# Fitting a minibinder to a single-strand binding protein

The site on this target, a single-strand binding family protein from Achromobacter, poses a problem of mixed chemistry. Its strands and loops set greasy side chains beside polar and charged ones, so a binder must cover the former while leaving the latter with partners or access to water.

Target sequence: MAMRSEMGGNVLTNPVLKTVKVKGEDRQICELRVMCADYKSDGNGGYVQDDVRTFPVQVTIWHEGTAKRVYEVVRVGASVTVVGTTYARPWVNEQSNQAEAGMCMDAERVTLGLQRVESVQYRAKAQPEAPKASDTAPAAI

Starting binder, 67 residues: DLDIDYKNMTLDEMKDYFLEEFGFDEDDEDVRDFFAQLKSSSYSPLVVYRAMKEFFYAQKERRRRLQ

Backbone model:
């Protein structure tokens, strides 16, 4: 396991489902971009963004069940916390003709923050829920 | 800094630059949503510039694959 991290941020692009092959079988995964923001003191008891530590992260969800739920629920502007494996991927900036590194994350968990939620509607009860604990807490208020 | 003086540009000025430079339409749904999120947030010019570069490069590569 290379670099395991936990990141908080705001969604920049709506999730997209893609079909890929895993062990020879088709599987749907989800991709989105999240702005990872950090803050520093402004010298007046307040805070401003720390430009050096504020950057977009390409997030990929490989677990098909999670990918579909993220695709269904998460939208641009949402506040999320992502836990998973972080790595850098090089790309060439065609305007400058220079190599740059993009930050990527293979997500194990995506949690929706409440900061921008107006309401939630829970799924209708049809059968017992899966026993795996998820910290996807429904909003009480 | 090799391309534009982002430190002295507003979000709208950067938007116009990137739309023209990469040949995208402001009415594109993904572009519209992306700019709306940036506009609703108080990101610095550096952060906006960084995000726009990565976004438009990805959109350009996506366009090439679909052709």
């Amino acid at each position: 396991m290379a670099m395991r991290s936990e990141m908080g941020g705001n969604v920049l692009t709506n999730p997209v489902l893609k079909t890929v092959k895993v062990k020879g079988e088709d599987r749907q995964i989800c991709e989105l971009r999240v702005m990872c923001a950090d803050y520093k003191s402004d010298g007046n008891g307040g805070y401003v963004q720390d430009d050096v530590r504020t950057f977009p992260v390409q997030v990929t969800i490989w677990h098909e069940g999670t990918a579909k739920r993220v695709y269904e629920v998460v939208r641009v502007g949402a506040s999320v916390t992502v836990v998973g494996t972080t790595y850098a991927r090089p790309w060439v900036n065609e305007q400058s003709n220079q190599a740059e590194a993009g930050m990527c994350m293979d997500a194990e968990r995506v949690t929706l923050g409440l900061q921008r939620v107006e309401s939630v509607q829970y799924r209708a009860k049809a059968q017992p829920e899966a026993p795996k604990a998820s910290d996807t807490a429904p909003a009480a208020i | 800094d090799l391309d534009i003086d982002y430190k002295n540009m507003t979000l709208d000025e950067m938007k116009d630059y990137f739309l023209e430079e990469f040949g995208f339409d402001e009415d594109d749904e993904d572009v519209r949503d992306f700019f709306a999120q940036l506009k609703s947030s108080s990101y610095s010019p550096l952060v906006v510039y960084r995000a726009m570069k990565e976004f438009f490069y990805a959109q350009k590569e996506r366009r090439r694959r679909l052709q």

The binder meets the site mainly through helix 2, helix 3 and the loop between them. All structures and outcomes here are computed, and none has experimental support. Each step modifies the best design so far and is compared with it.

## The faces of the helices

Step 1. Is E54R, in helix 3, predicted to be neutral for binding?

Result: No, it is predicted to be detrimental. The binder's E54 forms a salt bridge with target R33 and rests against P56. With arginine, no reliable binding geometry emerges, plausibly because two positive charges now face each other. E54 stays.

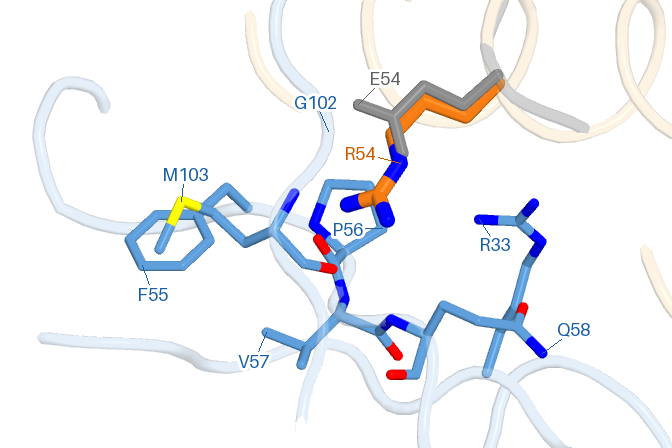
E54R laid onto the earlier pose near target R33 and P56, with the old side chain gray, the new one orange and target residues blue. Throughout, dashed lines are the polar contacts of just the one model drawn; only those that persist from model to model count as bonds in the text.

Step 2. If D33Q in helix 2 and L46F in helix 3 were made, would predicted binding suffer?

Result: No, it would hold about steady. Glutamine keeps the aspartate's hydrogen bond to target N14 and its contact with V76, while phenylalanine lies against target D51 as leucine does. Neither is carried forward.

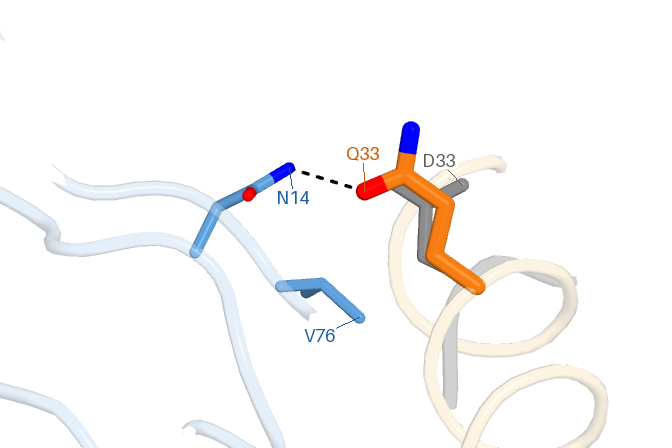
D33Q with target N14 and V76.

Step 3. What do S40D in helix 2 and Y43W in the loop do to predicted binding?

Result: They strengthen it greatly. S40 has no lasting partner, whereas D40 forms a salt bridge with target R116. The larger ring of W43 keeps the tyrosine's contacts with target M35 and Q49 and also reaches N10 and L12. The binder shifts, bringing its E29 and D30 into salt bridges with target R75 and drawing its Q37 away from L12 and V76. The credit cannot be divided, and both substitutions are kept.

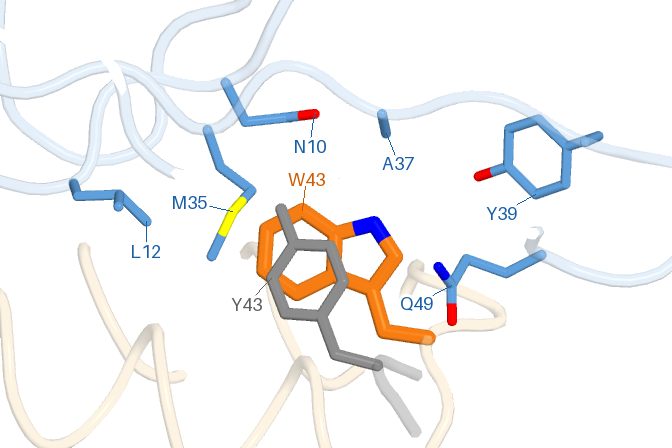
Y43W with target N10, L12, M35 and Q49.

Step 4. Is A58E, in helix 3, a neutral change for predicted binding?

Result: No, it is detrimental. Glutamate keeps the alanine's contact with target T13 and adds a salt bridge to R33. Although hydrogen bonds also form elsewhere, the binder's E29, D30 and D33 lose their salt bridges to target R75, which may outweigh the gains. A58 stays.

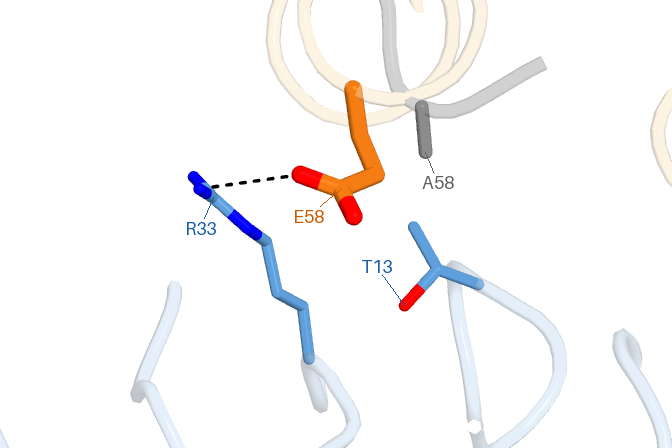
A58E with target T13 and R33.

Step 5. Would predicted binding suffer with Q37F in helix 2 and A51T in helix 3?

Result: Yes, severely. The binder's Q37 hydrogen-bonds to the backbone of target V11 and lies against G77, while its A51 only grazes L12 and M35. The variant cannot be placed with confidence. A rigid ring or a branched side chain could each cause crowding, and the pair is dropped.

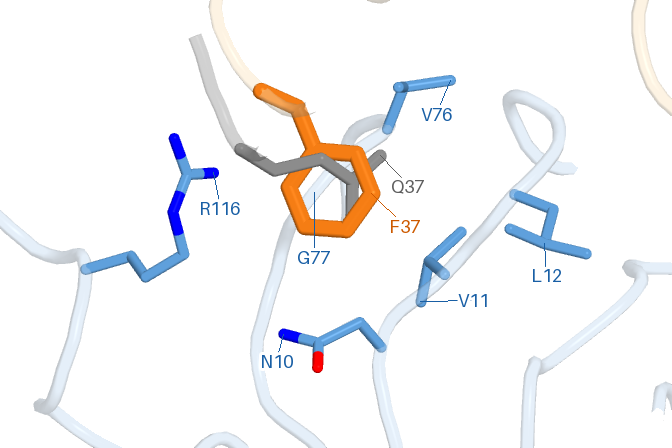
Q37F with target N10, V11 and G77.

## In and around the loop

Step 6. What does S44M, in the loop, do to predicted binding?

Result: It weakens it sharply. S44 hydrogen-bonds to target D51 and, through its backbone, to Q49. Methionine is longer and has no hydroxyl to offer this polar patch, which may be why no dependable complex is found. S44 stays.

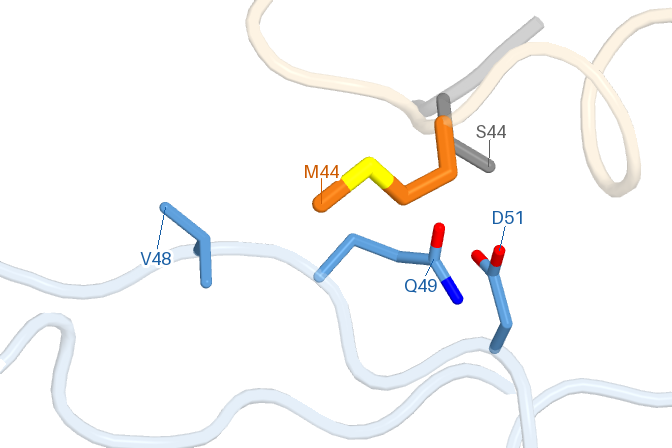
S44M laid onto the earlier pose near target Q49 and D51.

Step 7. Is F34Y, in helix 2, expected to leave binding unchanged?

Result: No, the prediction is much worse. F34 rests against target V76, and the tyrosine variant has no convincing placement. The added hydroxyl probably lacks room or a partner in these nonpolar surroundings. F34 stays.

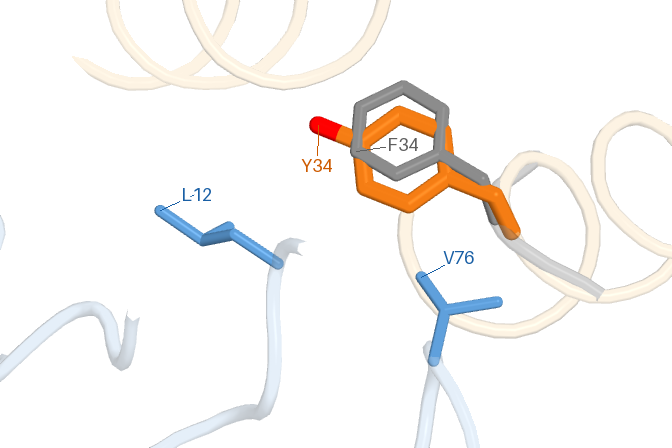
F34Y laid onto the earlier pose near target L12 and V76.

Step 8. If V47T were made in helix 3, would predicted binding suffer?

Result: No, it would improve greatly. Valine touches target M35, Q49 and T54. Threonine, nearly the same shape, stays against M35 and Q49 and adds hydrogen bonds to Q49 and D51, so it seems to suit this border between greasy and polar surface. The binder's Q37 also gains a hydrogen bond to target N10, and its W43 reaches target A37. T47 is kept.

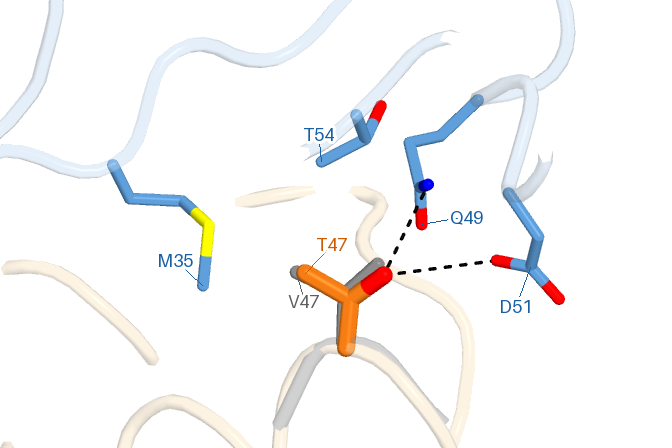
V47T with target M35, Q49, D51 and T54.

Step 9. How does W43H, in the loop, affect predicted binding?

Result: It weakens it greatly. W43 now spans target N10, M35, A37 and Q49 and hydrogen-bonds to Y39. With histidine the binder finds no trustworthy position, presumably because a smaller, more polar ring cannot cover that surface. W43 stays.

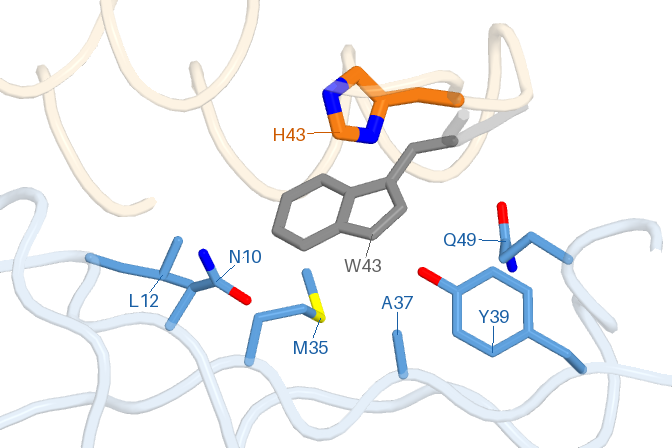
W43H laid onto the earlier pose near target N10, M35, A37, Y39 and Q49.

## Helix 3 and its neighbours

Step 10. Are S42P in the loop and R50F in helix 3 together neutral for predicted binding?

Result: No, they are very detrimental. Proline gives up the serine's faint contact with target Y39 and Q49. Phenylalanine trades the arginine's hydrogen bond to the target T54 backbone for contacts with L12, M35 and P56. The binder shifts, and its D30 leaves target N14 and V76. Either substitution could be responsible, and neither is kept.

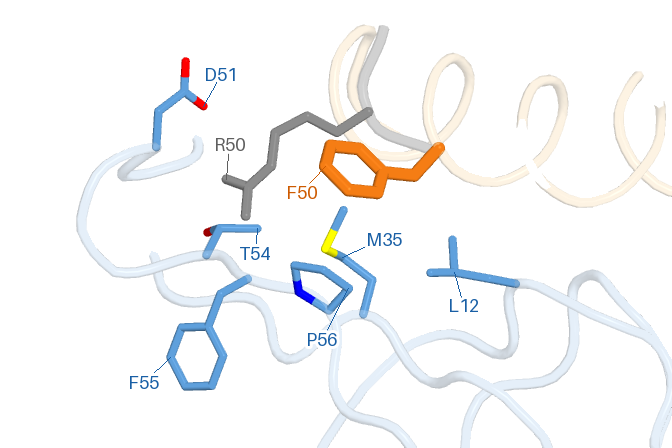
R50F with target L12, M35, T54 and P56.

Step 11. Would predicted binding suffer with D30N in helix 2 and L46N in helix 3?

Result: Yes, greatly. N30 keeps the hydrogen bond to target N14 but loses contact with V76, while N46 still touches target D51. The binder's D33 also leaves V76, and its Q37 loses the bond to N10. Removing a charge near target R75 or a nonpolar side chain at binder position 46 might contribute. Both are dropped.

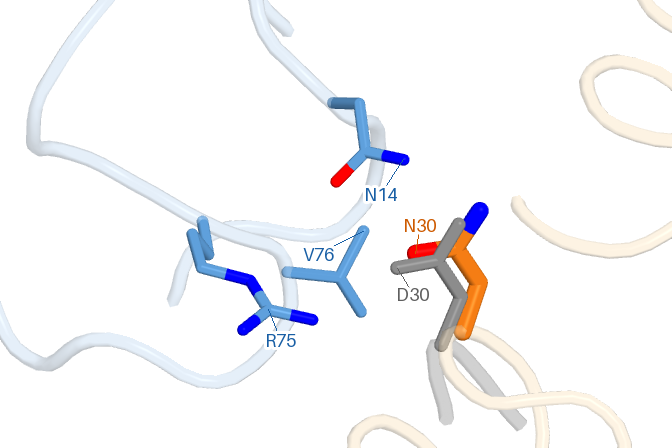
D30N with target N14, R75 and V76.

Step 12. What do R50G and F55L, both in helix 3, do to predicted binding?

Result: They weaken it drastically. The binder's R50 bonds to the target T54 backbone and its F55 lies against V76, but the variant yields no credible complex. Glycine removes a side chain and tends to loosen helices, while leucine offers less surface, so either could be at fault. Neither is kept.

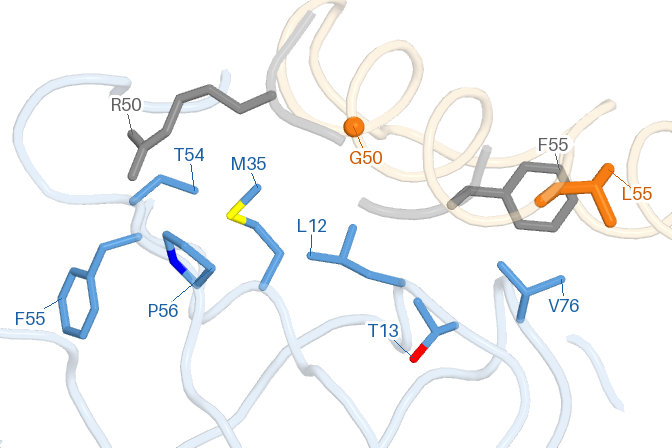
R50G and F55L with target T54, P56 and V76.

Step 13. Is F34Y, in helix 2, predicted to be neutral now that the binder carries T47?

Result: No, it is again very detrimental. F34 still meets target V76, and tyrosine again leaves the binding geometry uncertain. The repeat supports a local need for a nonpolar ring, and F34 stays.

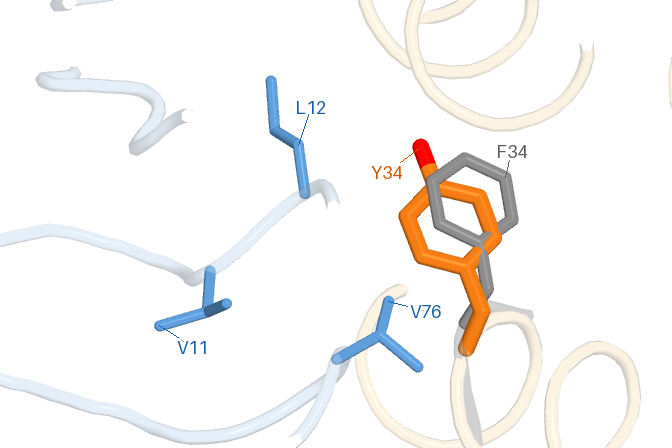
F34Y laid onto the earlier pose near target V11, L12 and V76.

Step 14. If A51F were made in helix 3, would predicted binding suffer?

Result: Yes, heavily. Alanine only brushes target L12 and M35, yet with phenylalanine no reliable fit is found. Light contact need not mean spare room, and the ring probably overfills the gap. A51 stays.

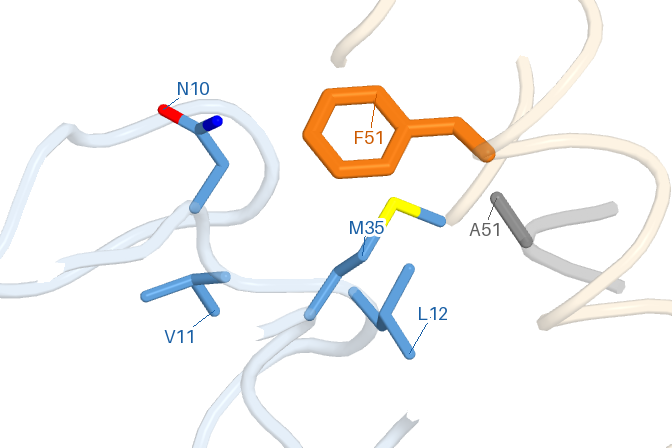
A51F with target L12 and M35.

Step 15. What does L46M, in helix 3, do to predicted binding?

Result: It weakens it greatly. Leucine lies against target D51, while methionine makes no persistent contact. Flexibility may matter, since the stiffer phenylalanine is tolerated alongside D33Q, but the contacts do not explain so large a loss. L46 stays.

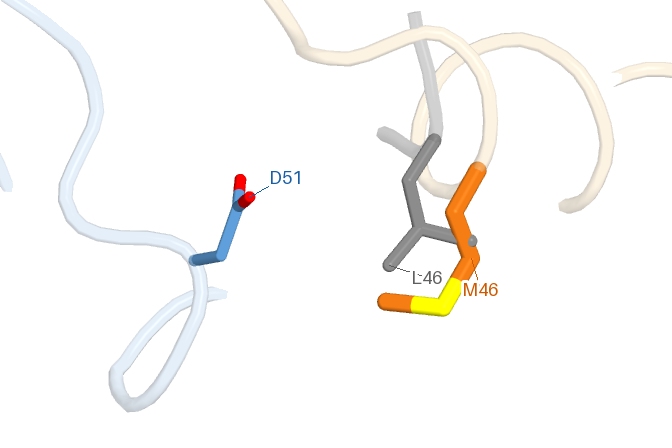
L46M with target D51.

Step 16. Is A58I, in helix 3, neutral as far as predicted binding goes?

Result: No, it is strongly detrimental. Alanine sits against target T13, and the isoleucine variant has no dependable placement. Together with A58E, this suggests a tight spot, especially for a branched side chain. A58 stays.

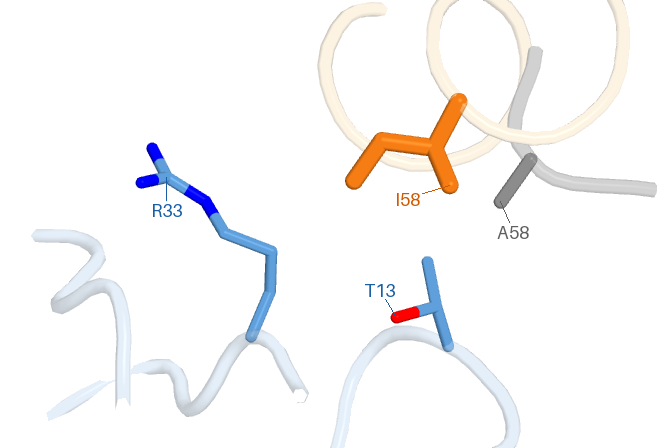
A58I with target T13 and R33.

Step 17. Would predicted binding suffer with A51S and E54S, both in helix 3?

Result: Yes, by a wide margin. S51 sits more firmly against target L12 than alanine does. S54 still touches P56 but leaves L12, and hydrogen bonds replace the salt bridge to target R33. The binder's D30, D33 and F34 all lose contact with target V76. The missing charge is a plausible cause, though it is not isolated. Both are dropped.

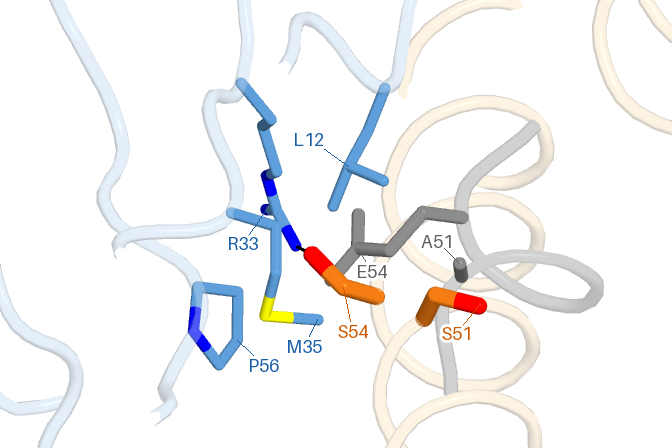
A51S and E54S with target L12, R33, M35 and P56.

## Where helix 2 meets the loop

Step 18. What does Q37M, in helix 2, do to predicted binding?

Result: It strengthens it. Glutamine hydrogen-bonds to target N10 and the V11 backbone and touches G77. Methionine gives up those bonds but nestles against N10, G77 and R116, and the salt bridge from binder D40 to R116 reappears. A flexible nonpolar chain apparently fits well enough to repay the lost bonds. M37 is kept.

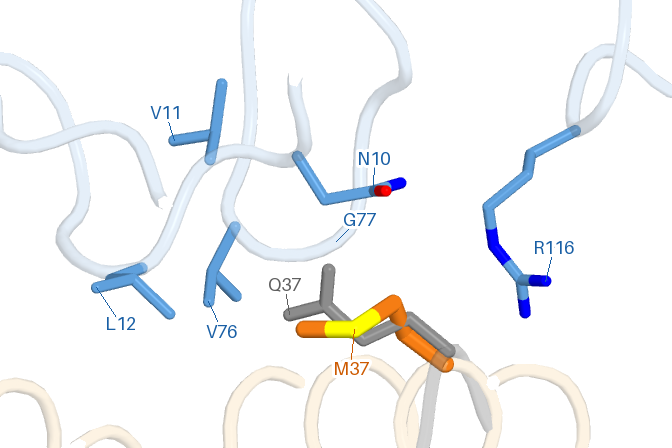
Q37M with target N10, V11, G77 and R116.

Step 19. Is W43I, in the loop, predicted to be a neutral change?

Result: No, it is highly detrimental. Isoleucine retains only the contact with target Q49, losing N10, M35, A37 and the hydrogen bond to Y39. The binder's S44 also loses its bonds to Q49. As with histidine, the replacement seems too small for this surface. W43 stays.

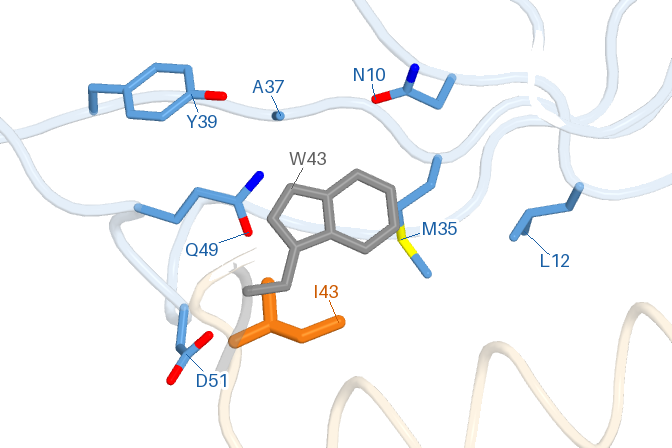
W43I with target N10, M35, A37, Y39 and Q49.

## What the target wants

The best design overall carries Q37M, S40D, Y43W and V47T. It is predicted to bind far better than the starting binder, with a confidently modelled interface.

Final sequence: DLDIDYKNMTLDEMKDYFLEEFGFDEDDEDVRDFFAMLKDSSWSPLTVYRAMKEFFYAQKERRRRLQ

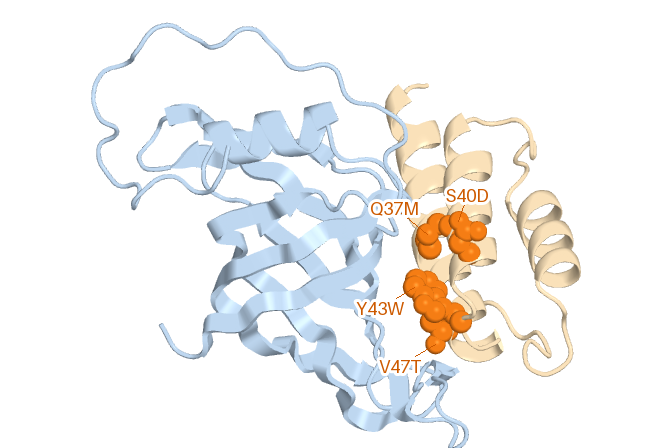
The final complex, with the target pale blue, the binder pale orange and side chains that differ from the start as orange spheres.

The predictions favor a broad tryptophan ring at binder position 43, covering target N10, M35, A37 and Q49. Nearby, they favor small hydroxyl side chains, binder S44 and T47, that hydrogen-bond to target Q49 and D51. Nonpolar contact comes from binder M37 against target N10, G77 and R116, binder L46 against D51, and binder F34 and F55 against V76.

The favored design also pairs binder E54 with target R33 and binder D40 with R116, while its D30 bonds to target N14 and its R50 to the T54 backbone. Support for D30, D40, R50 and F55 is less direct, since each is only changed alongside another residue.

The predictions argue against enlarging the binder's alanines at 51 and 58, shrinking W43, adding a hydroxyl to F34, placing methionine at 44 or 46, or facing target R33 with a positive charge.